User: The target is an HTH marR-type domain-containing protein from Actinomycetota.

Target sequence: MPPYYVQMEGIIGGRTASDTPGLDIAEQRAWQNFLDAGLRMYATMNRTLVDEHRLTLNDVRLLDLLARSSTGSARMGDLAEALMSLPSRVTRQIHRLEKQGLVVRGASPDDGRGVVARITAEGRESLSAAMQTYGGAVRSHFLDKLTRAQISAMGENCRRISEPLKSGVPSAKIGRV

Starting minibinder sequence: DIQFFKDLVDDQGDDSTPAEVAEVGELFLHGVRRRLRATGETEMTEEEEEVLRRIQELYAKKLRKLQ

Expert: All structures and effects on binding discussed here are computed predictions, not measurements.

User: What does L8A do in the binder's first helix?

Expert: It underperforms the starting design in silico by a wide margin. L8 rests against target T56, and with alanine there the binder has no reliable predicted placement. This suggests that the bulk of leucine helps seat helix 1.

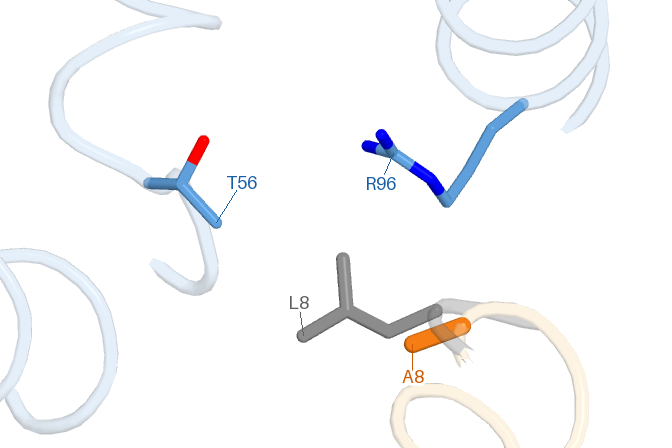
Binder mutation L8A, with the old side chain in gray, the new one in orange, and target T56 and R96 in blue. Only one of the repeated predictions is pictured each time, with dashes for its possible hydrogen bonds; the text counts only contacts that most of the models share.

User: How about a charged residue at the same position, L8E?

Expert: L8E is expected to reduce affinity sharply. The glutamate trades the contact with target T56 for a salt bridge to R96. The binder shifts, its D11 loses its own bridge to that arginine, and its F5 leaves target V50. New contacts with target R89 and R92 apparently cannot make up for this.

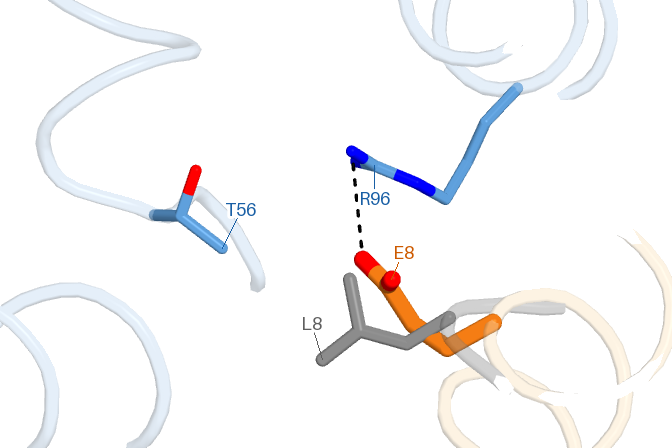
Binder mutation L8E beside target T56 and R96.

User: What happens with D11R/E26N, in helices 1 and 2?

Expert: This variant falls far behind in silico and yields no dependable pose. In the parent, binder D11 and E26 form salt bridges with target R96 and R47, respectively. One mutation reverses a charge and the other removes one, so either could spoil the match with these arginines.

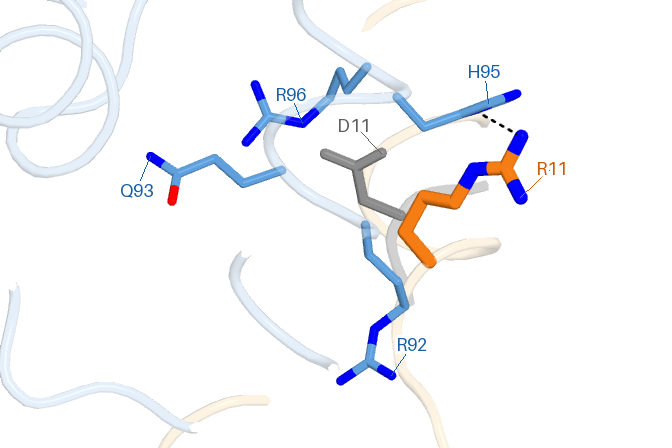
Binder mutation D11R among target R92, Q93, H95 and R96.

User: And L27A/Q56A?

Expert: The pair underperforms the parent in silico. L27, in helix 2, nestles against target N46, R47 and V50, whereas alanine only grazes R47 and V50. Binder E23 also loses its hydrogen bonds to target Y42 and N46. Position 56, in helix 3, has no lasting target contact before or after, so L27A is the likelier cause, though it is not tested alone.

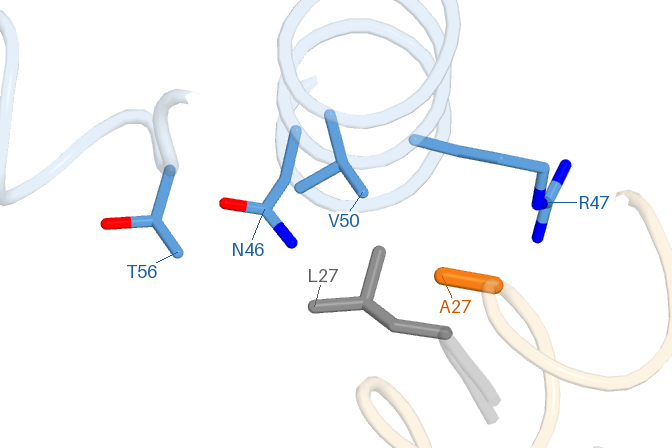
Binder mutation L27A with target N46, R47, V50 and T56.

User: What about introducing tyrosines with D15Y/H30Y?

Expert: A large drop in affinity is predicted, with no trustworthy arrangement of the complex. In the parent, loop residue D15 touches target L86, hydrogen-bonds with S88 and R89, and pairs with R92. Binder H30, in helix 2, lies against target R47 and hydrogen-bonds to D51. Tyrosine may be too bulky for either polar site, but the effects cannot be separated.

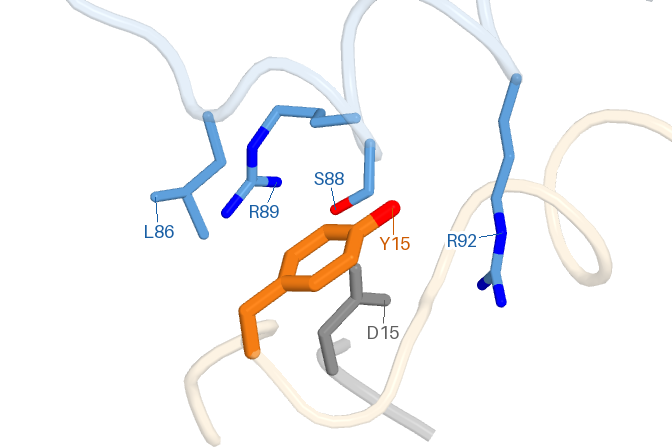
Binder mutation D15Y near target L86, S88, R89 and R92.

User: How does L29M fare in helix 2?

Expert: It performs about level with the parent in silico. L29 only brushes target P2, and methionine finds no stable partner, so exchanging these hydrophobic residues seems to matter little. Leucine stays.

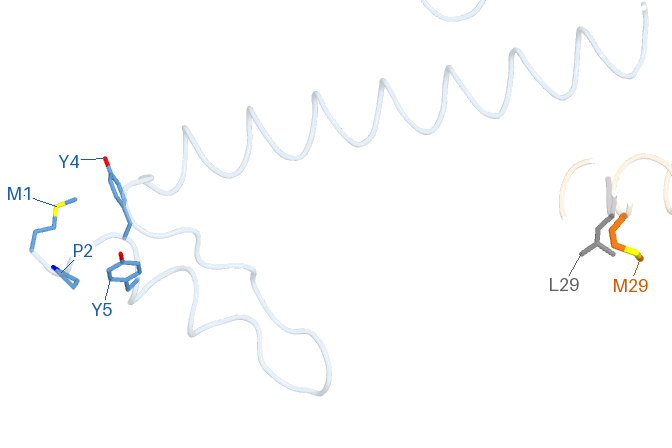
Binder mutation L29M alongside target M1, P2, Y4 and Y5.

User: What is the effect of D7W/Y59H?

Expert: It is expected to reduce affinity. Binder D7, in helix 1, touches target R96 and forms a salt bridge with K99. Tryptophan spreads across R96, K99 and Q100 but gives up the charge pair, and the binder shifts. In helix 3, either residue at 59 just skims target Y4. The lost salt bridge is a plausible cause, although Y59H may contribute.

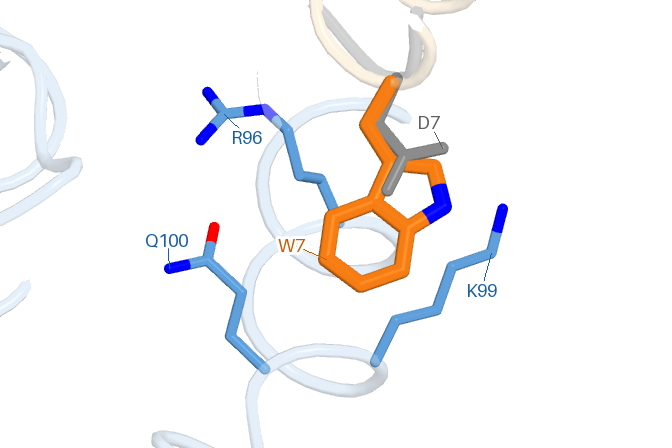
Binder mutation D7W with target R96, K99 and Q100.

User: And D15E/E26W?

Expert: In silico, this variant underperforms. Binder E15 keeps the contact with target L86 and the bridge to R92, but loses the hydrogen bonds to S88 and R89. Binder W26 gives up the bridge to target R47 and scarcely reaches Y5, while binder E23 leaves target Y42. Both mutations remove polar contacts, so either may be responsible.

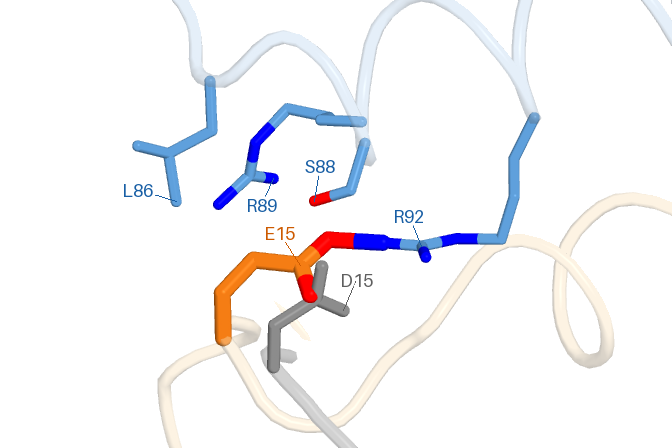
Binder mutation D15E beside target L86, S88, R89 and R92.

User: What does F5Y/R34K do?

Expert: Predicted affinity is essentially unchanged. In helix 1, tyrosine meets target V50 as phenylalanine does, and in helix 2, lysine preserves the salt bridge to target D51. Added contacts from binder L29 to target Y5 and binder Y59 to target I11 bring no evident benefit. The starting design remains the parent.

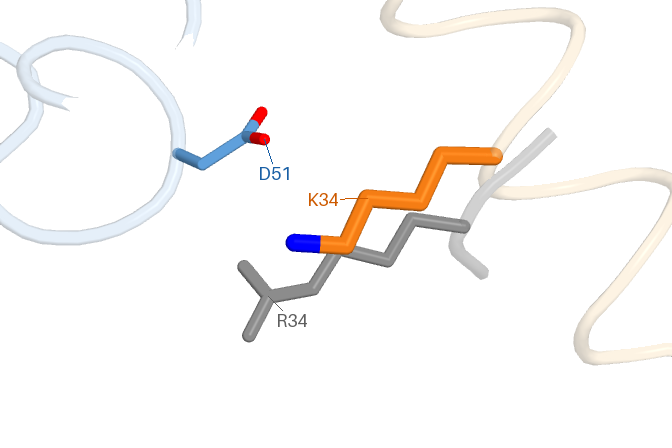
Binder mutation R34K next to target D51.

User: How about D11E?

Expert: D11E outperforms the parent in silico. Glutamate retains the salt bridge to target R96 and the backbone hydrogen bond with R92, while its packing moves from R96 to R92 and Q93. The extra methylene probably lets it lie along this surface without sacrificing the charge pair. Binder L29 and Q56 also gain contacts with target Y5 and Y4, respectively. This variant becomes the parent.

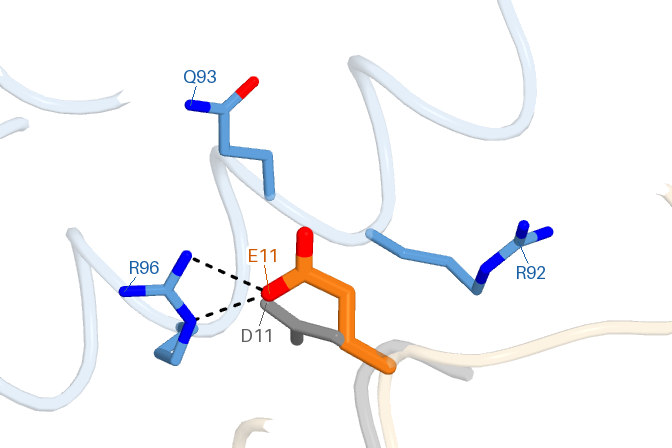
Binder mutation D11E with target R92, Q93 and R96.

User: What comes of adding E20N/Q56R?

Expert: The pair is expected to enhance affinity, and both mutations are carried forward. In helix 2, the salt bridge from E20 to target R89 gives way to an asparagine that hydrogen-bonds to that arginine and rests against it. Binder R56 loses the contact that Q56 has with target Y4. A snugger fit at R89 could explain the gain, but neither mutation is isolated.

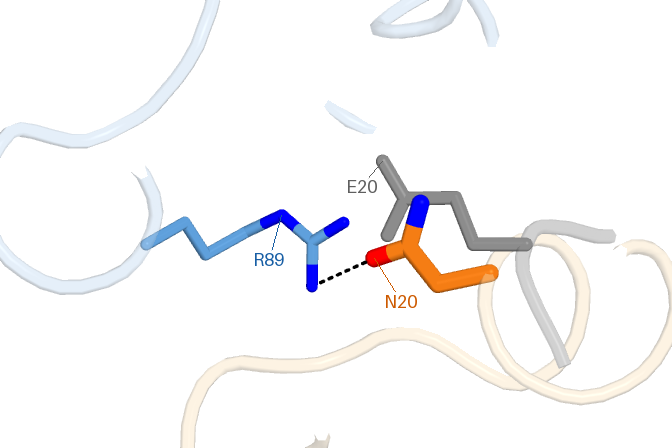
Binder mutation E20N beside target R89.

User: And E26D on that background?

Expert: It outperforms its parent in silico and replaces it. Aspartate keeps the salt bridge to target R47 but no longer packs against that residue. A shorter, less flexible side chain may hold the charge pair at a lower entropic cost, though the contacts alone do not explain the gain.

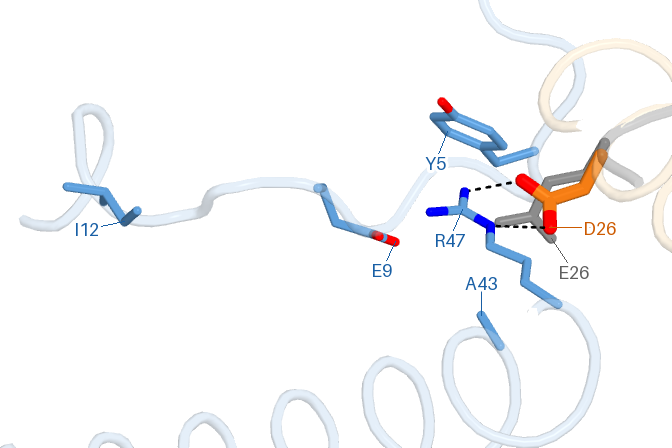
Binder mutation E26D with target Y5, E9, I12, A43 and R47.

User: What happens with L8D/E11Q?

Expert: Predicted affinity falls steeply. Binder D8 leaves target T56 and R96 to pair with R92, and neutral Q11 keeps only packing against R92, losing the bridge to R96. The binder moves: its A19 and E23 find new contacts, but its F4 and F5 come away from target V50, and F4 from R54 too. Both mutations may contribute, though the result fits the earlier signs that position 8 needs hydrophobic bulk.

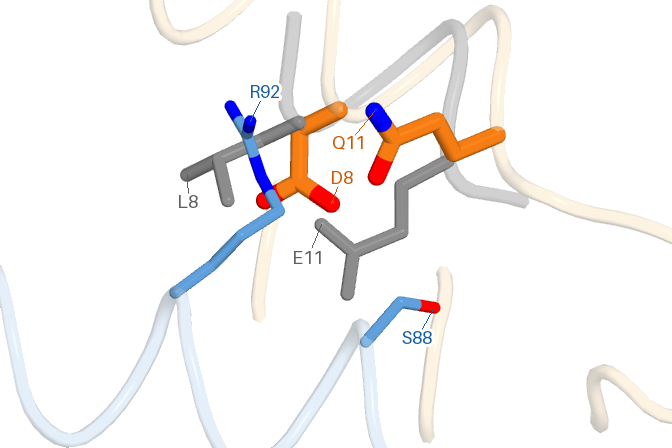
Binder mutations L8D/E11Q near target S88 and R92, with the old binder overlaid on the new pose.

User: How does D7E/E23N compare?

Expert: It underperforms the parent heavily in silico. Binder E7 preserves the contacts with target R96 and K99. In helix 2, N23 still touches target Y42 but loses the hydrogen bonds to Y42 and N46, and binder D15 and N20 lose interactions with target R89. Asparagine may be too short to replace E23, although an effect of D7E cannot be excluded.

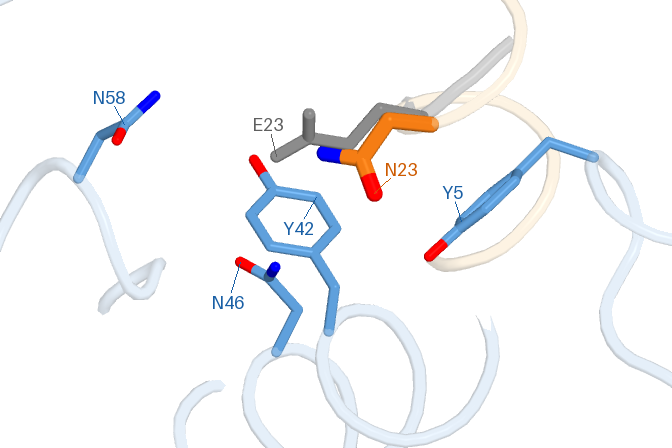
Binder mutation E23N among target Y5, Y42, N46 and N58.

User: What about E11D/R56S?

Expert: Reduced affinity is expected. Binder D11 keeps the bridge to target R96 and the backbone hydrogen bond with R92, but no longer lies against R92 and Q93. Neither residue at binder position 56 engages the target consistently. This mirrors the gain from D11E alone and supports a preference for glutamate, though R56S may play a part.

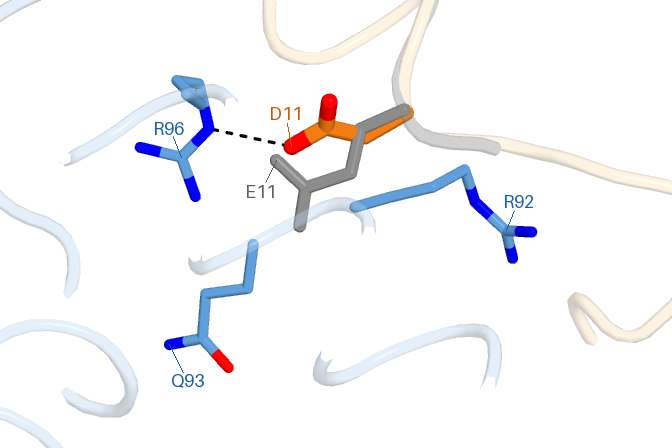
Binder mutation E11D with target R92, Q93 and R96.

User: What does Q12L do in the loop after helix 1?

Expert: The variant underperforms in silico. Glutamine and leucine both make only glancing contact with target R89, but with leucine, binder D15 stops packing against R89 and binder S16 loses its hydrogen bond to it. Q12 may therefore help shape the loop that presents these residues.

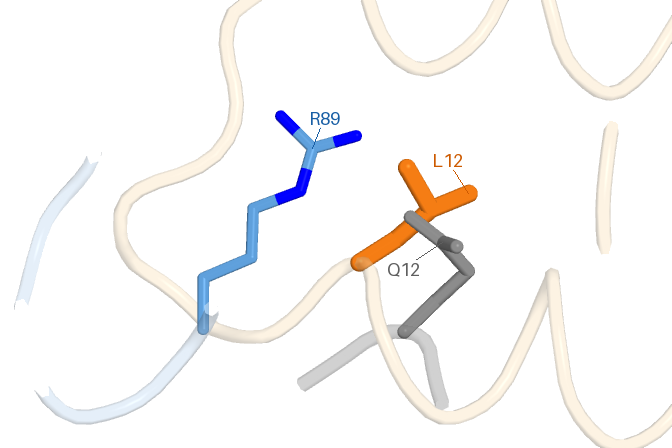
Binder mutation Q12L near target R89.

User: And E47D, in the binder's third helix?

Expert: It roughly matches the parent in silico and is not adopted. Neither acid has a persistent contact with the target, and a new contact between binder D26 and target P3 makes no apparent difference.

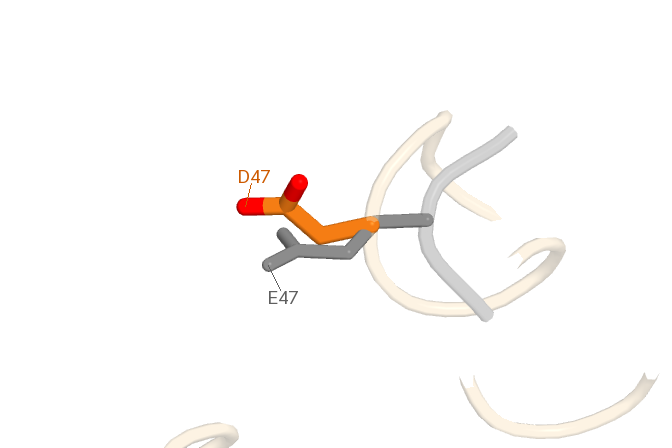
Binder mutation E47D, with no target residue near enough to show.

User: Which design is best overall?

Expert: The best carries D11E/E20N/E26D/Q56R. It outperforms the starting design in silico by a large margin, and its interface is predicted with confidence.

Final sequence: DIQFFKDLVDEQGDDSTPANVAEVGDLFLHGVRRRLRATGETEMTEEEEEVLRRIRELYAKKLRKLQ

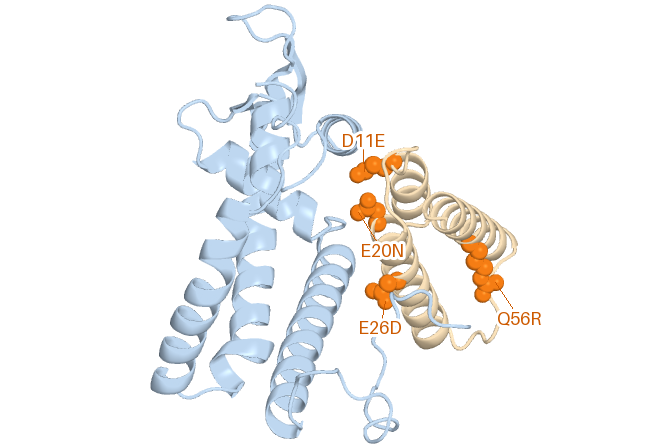
The whole final complex, with the target in pale blue, the binder in pale orange, and side chains that differ from the start as orange spheres.

User: What does this target want from a binder?

Expert: The predictions favor a hydrophobic center surrounded by well-fitted polar residues. At the center, binder F4, F5 and L27 cover target V50, while binder L8 meets target T56 and R96. The evidence is most direct for keeping leucine at 8, and tyrosine appears tolerable at 5.

Facing the target's basic stretch, the predictions favor acids at binder positions 7, 11 and 15, paired with target K99, R96 and R92, respectively. Length matters, with glutamate preferred at 11 and possibly aspartate at 15. Target R89 is served by neutral hydrogen-bonding residues, binder S16 and N20, although the benefit of N20 is seen only together with Q56R.

Along helix 2, the favored design offers E23 to target Y42 and N46, the short acid D26 to target R47, and H30 plus a positive residue at 34 to target D51.

The predictions argue against shrinking or charging binder L8 and against leucine at 12. Less directly, the paired mutations warn against trimming L27, removing the negative charge at 7, 11, 23 or 26, and placing large aromatics at polar contact sites. Conservative changes at binder positions 29 and 47 offer no predicted gain.